Scientist: The target is excisionase from Pseudomonadota, possibly just one domain: MESDLCTTREAAQRLGVSLRTVQLWVESGVLRAWKTAGGHRRIQVTSVDEILKQRRAALGGAQAPADAAPPFTLVVVEDDPDLLKLYRLQVSSWKLPLRLVTAINGFEGLVRIGETQPQLLISDLNMPGMDGFRMIRSLRASADYKDMEIVAVTALGQAEIADRGGLPEDVKVMTKPVPFSELERLVRAKLAA

The starting minibinder is: MSKKERRIESVIPIIQDLIKDQIPKSPENSPEIEKMIRQARRYIFRLLIKLEEIEIEEEAKRR

Predicted starting complex, target first:
């Protein structure tokens, strides 16, 4: 009996999704649930297991992630999909307790920033359809994002950056080709703090 | 209001302002940029749903 049911929070933790997503999946019938007399929902554990089985198959993963999201989230915004693959490989090789979130454009990046609460944003300045300078200035103008570290990784030279009005002083600039060892040192320092 | 809620609320106008930067551009916008803008509008809706989820969760904790 006890192993047949779980709470919405337990389901969200097992599935690695938000409570809202669990609620949407109950409403859609993907997760089977009923309400207690106190108005709390109980989720049938077999329906959770079915989704985990489907997700494992879709990921092709040999091993499920060991734990929930680590305390440090890194968002990388880069429009070149091959370079994003390289970011994934390099960051994985660091073997650090962090979550990497990638975005192919600045709008997706901003959504991921809102959703995942990152401690570090790495972004290009020249992106199609998005002024990276304006994006970074808007983030720094917000009191809510003042404590998020921002690193611009760009092919632009110092003169070109100055011509575009520069970047806030607390934004680090690194030049392409992407200096992964410098990025690793930065991330390790932030994790140690 | 939680720090998470404030961050979600404050990123929405940033997205909206950046979308407005693209809209006045000529018909020379590539189809890829237009697709990106359509996706960005769907992203704003998703953030609004996420904000609703957080508010519901916080109310449940007060019970």
């Amino acid at each position: 009996m006890e192993s047949d049911l779980c709470t919405t929070r337990e389901a969200a933790q097992r599935l690695g999704v938000s409570l809202r997503t669990v609620q949407l999946w109950v409403e859609s019938g993907v997760l089977r649930a009923w309400k207690t007399a106190g108005g709390h929902r109980r989720i049938q554990v077999t329906s959770v297991d079915e989704i985990l089985k489907q997700r494992r198959a879709a990921l092709g993963g040999a091993q499920a992630p060991a734990d929930a999201a680590p305390p440090f989230t890194l968002v990388v915004v880069e429009d070149d999909p091959d370079l994003l693959k390289l970011y994934r490989l390099q960051v994985s090789s660091w073997k650090l307790p962090l979550r990497l979130v990638t975005a192919i454009n600045g709008f997706e990046g901003l959504v991921r920033i809102g959703e995942t609460q990152p401690q570090l944003l790495i972004s290009d300045l020249n992106m199609p359809g998005m002024d990276g300078f304006r994006m970074i200035r808007s983030l720094r103008a917000s009191a809510d994002y003042k404590d998020m570290e921002i690193v611009a990784v760009t092919a632009l030279g110092q003169a070109e950056i100055a011509d575009r009005g520069g970047l806030p002083e607390d934004v680090k600039v690194m030049t392409k080709p992407v200096p992964f060892s410098e990025l690793e040192r930065l991330v390790r320092a932030k994790l140690a703090a | 209001m939680s720090k998470k809620e404030r961050r979600i609320e404050s990123v929405i106008p940033i997205i909206q302002d950046l979308i407005k930067d693209q809209i006045p551009k000529s018909p020379e916008n590539s189809p890829e940029i237009e697709k990106m803008i359509r996706q960005a509008r769907r992203y704003i809706f998703r953030l609004l749903i996420k904000l609703e989820e957080i508010e519901i969760e916080e109310e449940a904790k007060r019970r």

Where does it sit?

Colleague: Its two helices lie against a hydrophobic target patch around F107, L110 and V111, bordered by the charged E115, R134, D144 and D147. All structures and outcomes here are computed, not measured.

Scientist: Do R to N at position 7, I to A at 14, I to L at 33 and R to N at 46 improve predicted binding?

Colleague: No, it drops sharply, and no reliable pose emerges. Binder R7 and R46 form salt bridges with target D147 and E115, while I14 packs against target L110 and L139. Losing charge or bulk could each contribute.

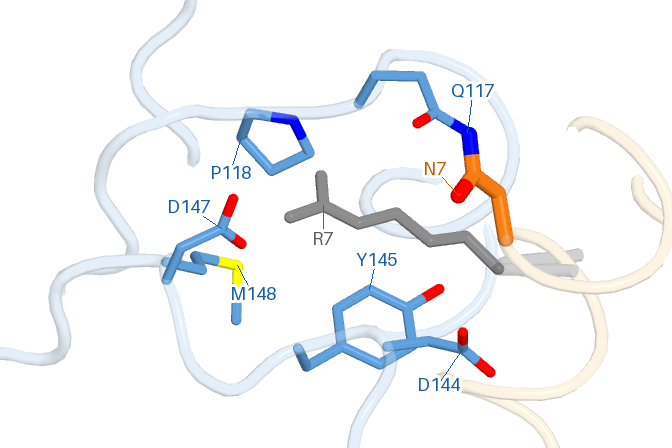
R to N at position 7, overlaid near target D144, Y145 and D147, with the old side chain gray, the new orange and target residues blue. In every panel, a dashed line is a polar contact in that particular model; the text counts only contacts that most of the models share.

Scientist: Is the predicted binder worse after S to Y at position 10 and Y to H at 43?

Colleague: Yes, far worse, with its placement uncertain. Binder S10 hydrogen-bonds to target D144, and Y43 covers target F107, E108 and V111. Histidine offers less hydrophobic surface, but the edits can't be separated.

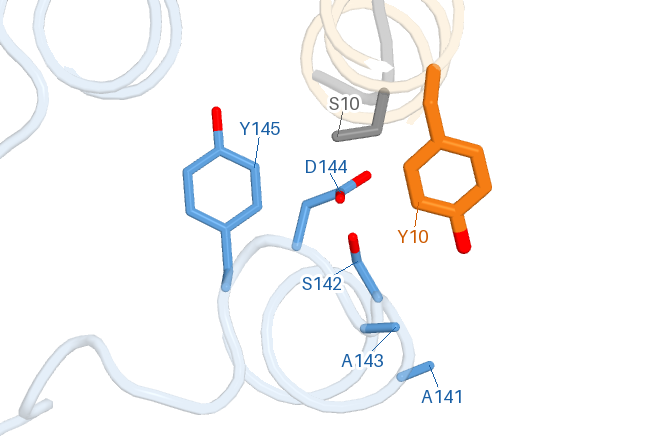
S to Y at position 10, overlaid near target S142, D144 and Y145.

Scientist: Would I to L at position 15, I to L at 33, Q to H at 39 and E to F at 57 help or hurt?

Colleague: Hurt, the predictions say, leaving no trustworthy pose. Binder I15 rests on target F107 and L110, where leucine's different branching may fit less well. The other positions make little contact.

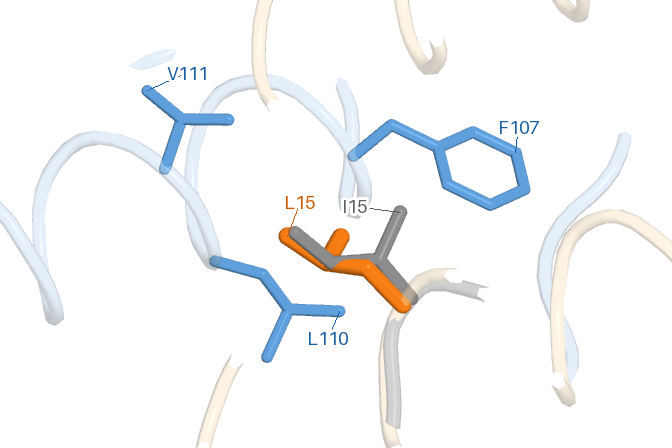
I to L at position 15, overlaid near target F107, L110 and V111.

Scientist: Up, down or flat after L to M at position 18, I to T at 49, E to R at 53 and E to D at 57?

Colleague: Predicted far down, with no dependable arrangement. Binder L18 nestles against target F107, M130, R134 and M135, and E53 hydrogen-bonds to target S18. No single cause stands out.

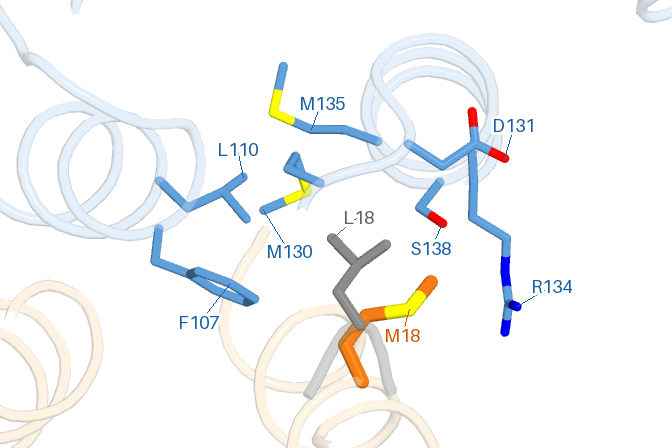
L to M at position 18, overlaid near target F107, M130 and M135.

Scientist: Do R to G at position 7, V to N at 11, E to R at 53 and R to Q at 63 strengthen binding?

Colleague: No, it's predicted much weaker, and the pose is unresolved. Binder V11 sits against target L110 and Y145. Glycine removes the arginine that reaches target D147 and may also loosen the helix.

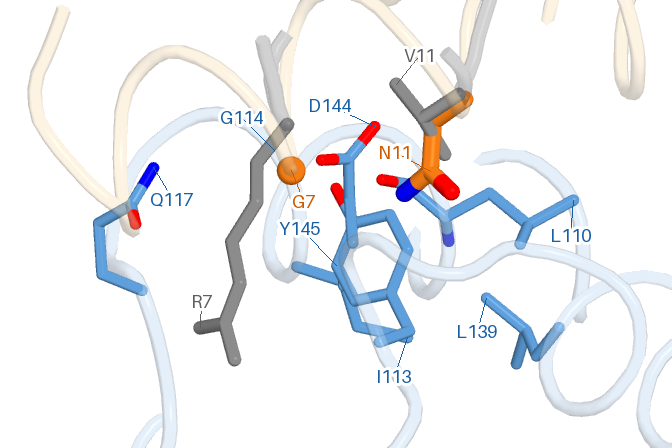
R to G at position 7 and V to N at 11, overlaid near target L110, D144 and Y145.

Scientist: Is it worse after I to F at position 14, I to Q at 15, I to W at 49 and E to S at 53?

Colleague: Yes, far worse in prediction, without a credible pose. Binder I14 and I15 both touch target L110. A bulky ring might crowd that patch, and polar glutamine might suit it poorly.

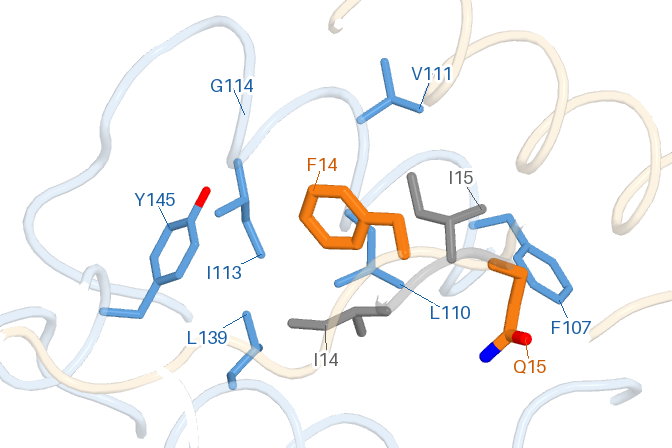
I to F at position 14 and I to Q at 15, overlaid near target F107, L110 and L139.

Scientist: Would S to Y at position 10, V to N at 11, P to E at 24 and M to F at 36 help or hurt?

Colleague: They're predicted to help, and this becomes the baseline. Binder Y10 trades serine's bond to target D144 for one to the backbone of S138, and packs against S138, S142 and Y145. Binder N11 keeps valine's packing and adds hydrogen bonds to target Y145 and the backbone of L110, which may repay the cost of burying an amide. Binder F36 keeps only target F107, while E24 makes no lasting contact. Both Y10 and N11 appeared in losing trials, so their company seems to matter.

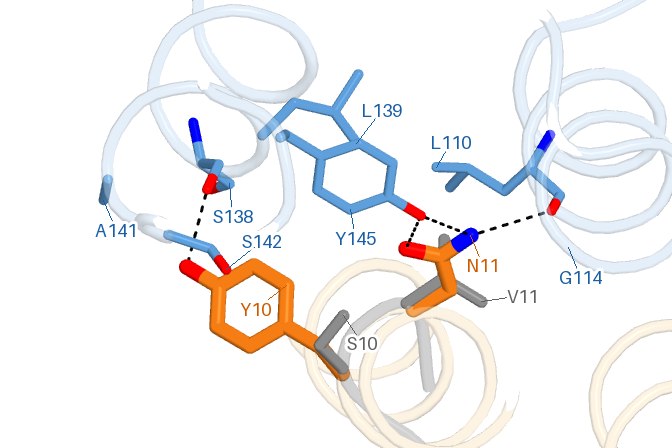
V to N at position 11 and S to Y at 10, with the earlier binder overlaid, near target L110, S138 and Y145.

Scientist: Up, down or flat after L to M at position 18 and Y to H at 43?

Colleague: Steeply down in prediction, with no clear placement. Both binder positions touch target F107, so the edits may disturb its packing together.

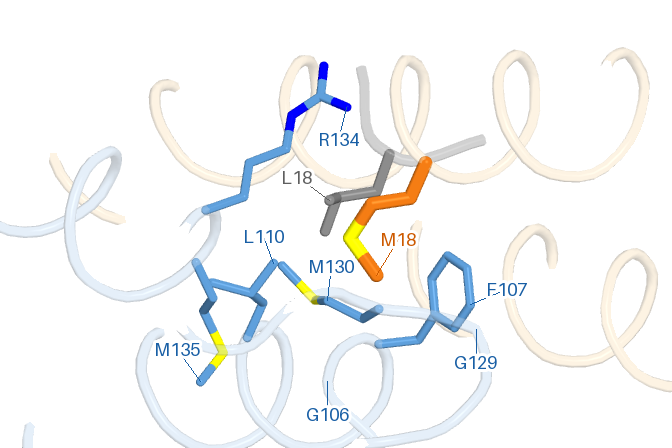
L to M at position 18 near target F107, M130 and M135.

Scientist: Do Q to R at position 16 and E to D at 52 improve binding?

Colleague: No, it's predicted far worse, and the pose is doubtful. Binder Q16 hydrogen-bonds to the backbone of target E27, while E52 only grazes target V17 and R55. Such light contacts don't explain the drop.

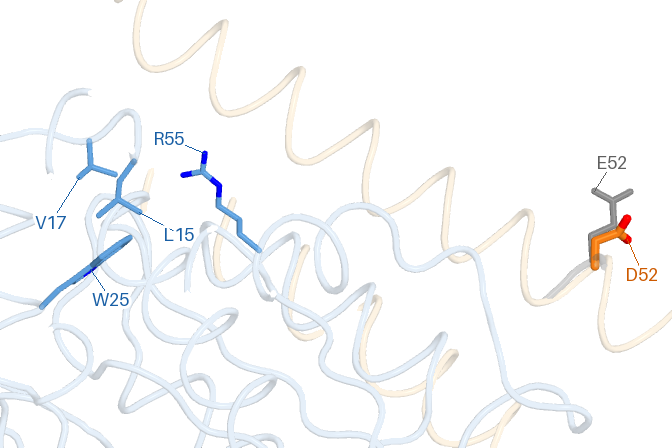
E to D at position 52 near target V17, W25 and R55.

Scientist: Is it worse after R to K at position 7, I to Y at 15, R to S at 46 and L to I at 48?

Colleague: Yes, much worse as modelled, with no reliable pose. Lysine keeps the charge but lacks the broad hydrogen-bonding head of binder R7, which engages target Q117, D144 and D147. Serine can't keep the bridge to target E115, and the other edits reshape hydrophobic contacts.

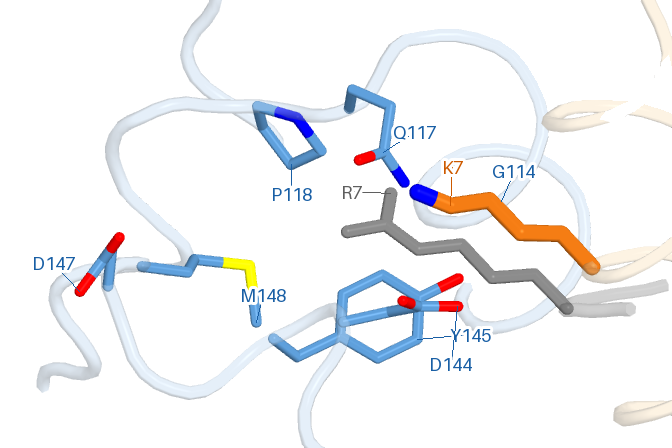
R to K at position 7 near target Q117, D144 and D147.

Scientist: Would I to Y at position 8, F to N at 45, L to R at 48 and E to M at 53 help or hurt?

Colleague: Hurt badly, by prediction, leaving the placement uncertain. Binder F45 and L48 cover a second target patch, around W25, V30 and I51, which probably disfavors polar replacements. Binder I8 lies against target G114, where tyrosine may not fit.

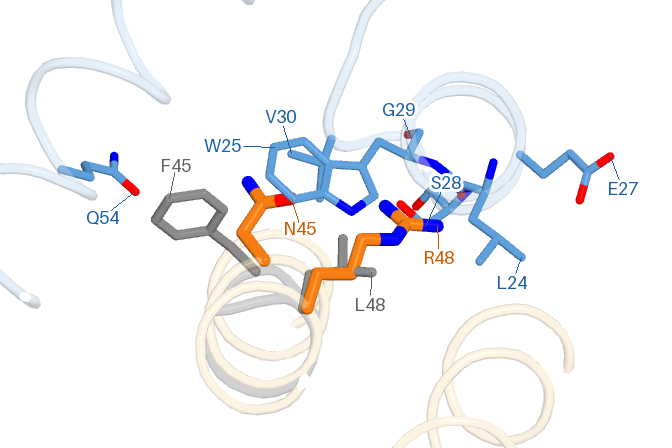
F to N at position 45 and L to R at 48, overlaid near target W25, V30 and Q54.

Scientist: Up, down or flat after R to Y at position 6, Y to N at 43, F to Q at 45 and L to V at 48?

Colleague: Predicted far down, with no convincing pose. Binder R6 can no longer pair its charge with target D144, and the other edits remove hydrophobic surface from both patches.

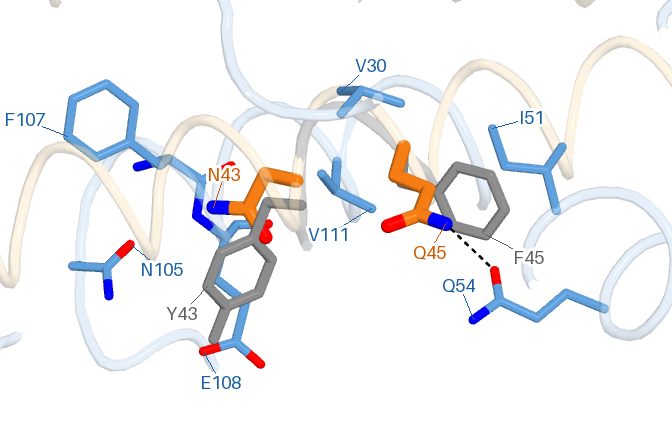
Y to N at position 43 and F to Q at 45 near target V30, I51, F107 and V111.

Scientist: Do L to M at position 18 and A to S at 40 improve binding?

Colleague: No, predicted binding stays about the same, so the baseline stands. Binder M18 keeps target F107 and M130, gains L110, and loses R134 and M135. Binder S40 loses alanine's contact with target F107. Gains and losses may cancel.

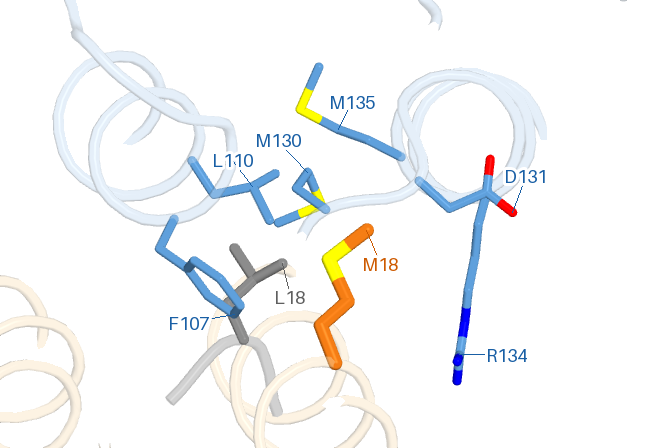
L to M at position 18 near target F107, L110 and M130.

Scientist: Is it worse after L to M at position 18 and K to L at 50?

Colleague: No, it's predicted far better and becomes the baseline. Binder M18 packs against target F107, M130 and M135, giving up R134. Binder L50 rests against target E115, presumably its carbon stem, where lysine had no stable contact. Methionine's mixed showing points toward the leucine, though neither edit is tested alone.

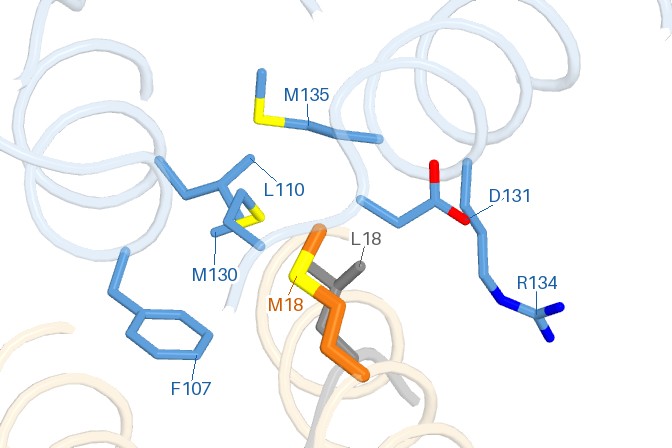
L to M at position 18 near target F107, M130 and M135.

Scientist: Would I to A at position 33 and Y to H at 43 help or hurt?

Colleague: They're predicted to hurt. Binder H43 touches target F107, E108 and V111 just as tyrosine does, and position 33 stays clear of the target either way. The contacts don't explain it, though the smaller, more polar ring may pack less well.

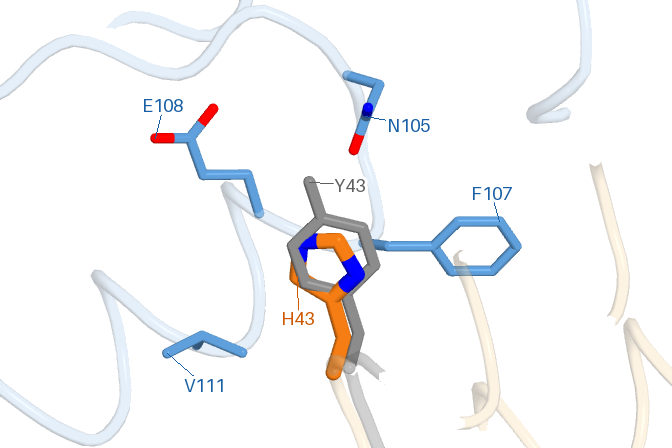
Y to H at position 43 near target F107, E108 and V111.

Scientist: Up, down or flat after R to Q at position 7, A to S at 40, Y to H at 43 and F to R at 45?

Colleague: Far down, as predicted binding goes. Binder Q7 keeps hydrogen bonds to target Q117 and D144 but loses the D147 salt bridge. Binder S40 only brushes target F107, and H43 keeps its neighbors. Binder R45 loses target W25 while gaining a bridge to E50 and a bond to Q54, apparently too little compensation.

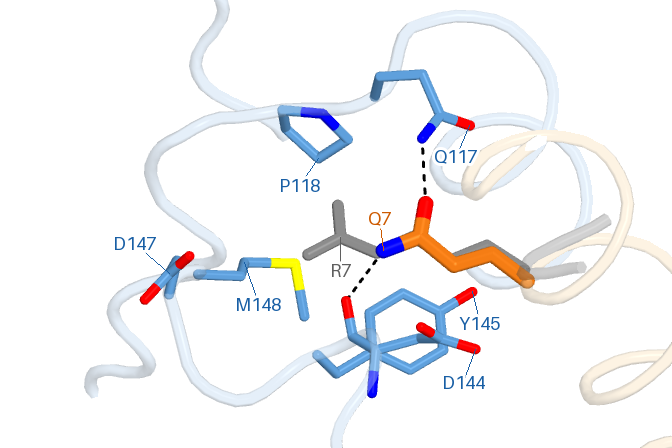
R to Q at position 7 near target Q117, D144 and D147.

Scientist: Which design is best overall?

Colleague: The one carrying Y10, N11, M18, E24, F36 and L50, predicted to bind far better than the start: MSKKERRIEYNIPIIQDMIKDQIEKSPENSPEIEKFIRQARRYIFRLLILLEEIEIEEEAKRR

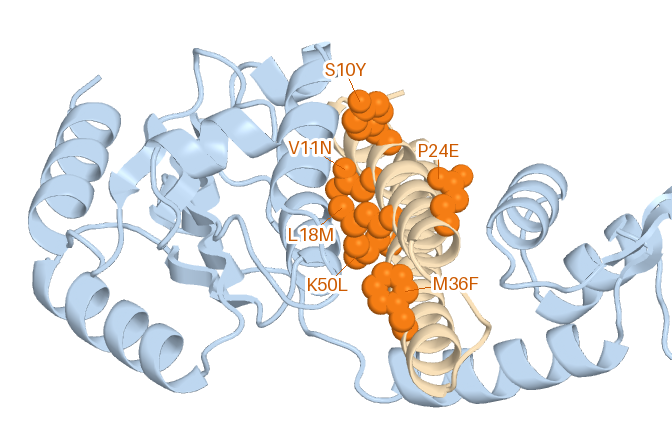
The final complex, with target pale blue, binder pale orange and changed side chains as orange spheres.

Scientist: What does this target want from a binder?

Colleague: The predictions favor hydrophobic binder residues on the target's F107 patch: I14, I15, M18, F36 and Y43. They favor F45 and L48 over target W25 and V30, and binder L50 beside target E115. Near target Y145, they favor binder Y10 with N11, both hydrogen-bonding to target backbone, and binder R7 reaching target D147.

Avoid replacing binder R7 or Y43, or making 45 and 48 polar, since every such variant is predicted worse. These edits always come in groups, so each position's role remains an inference.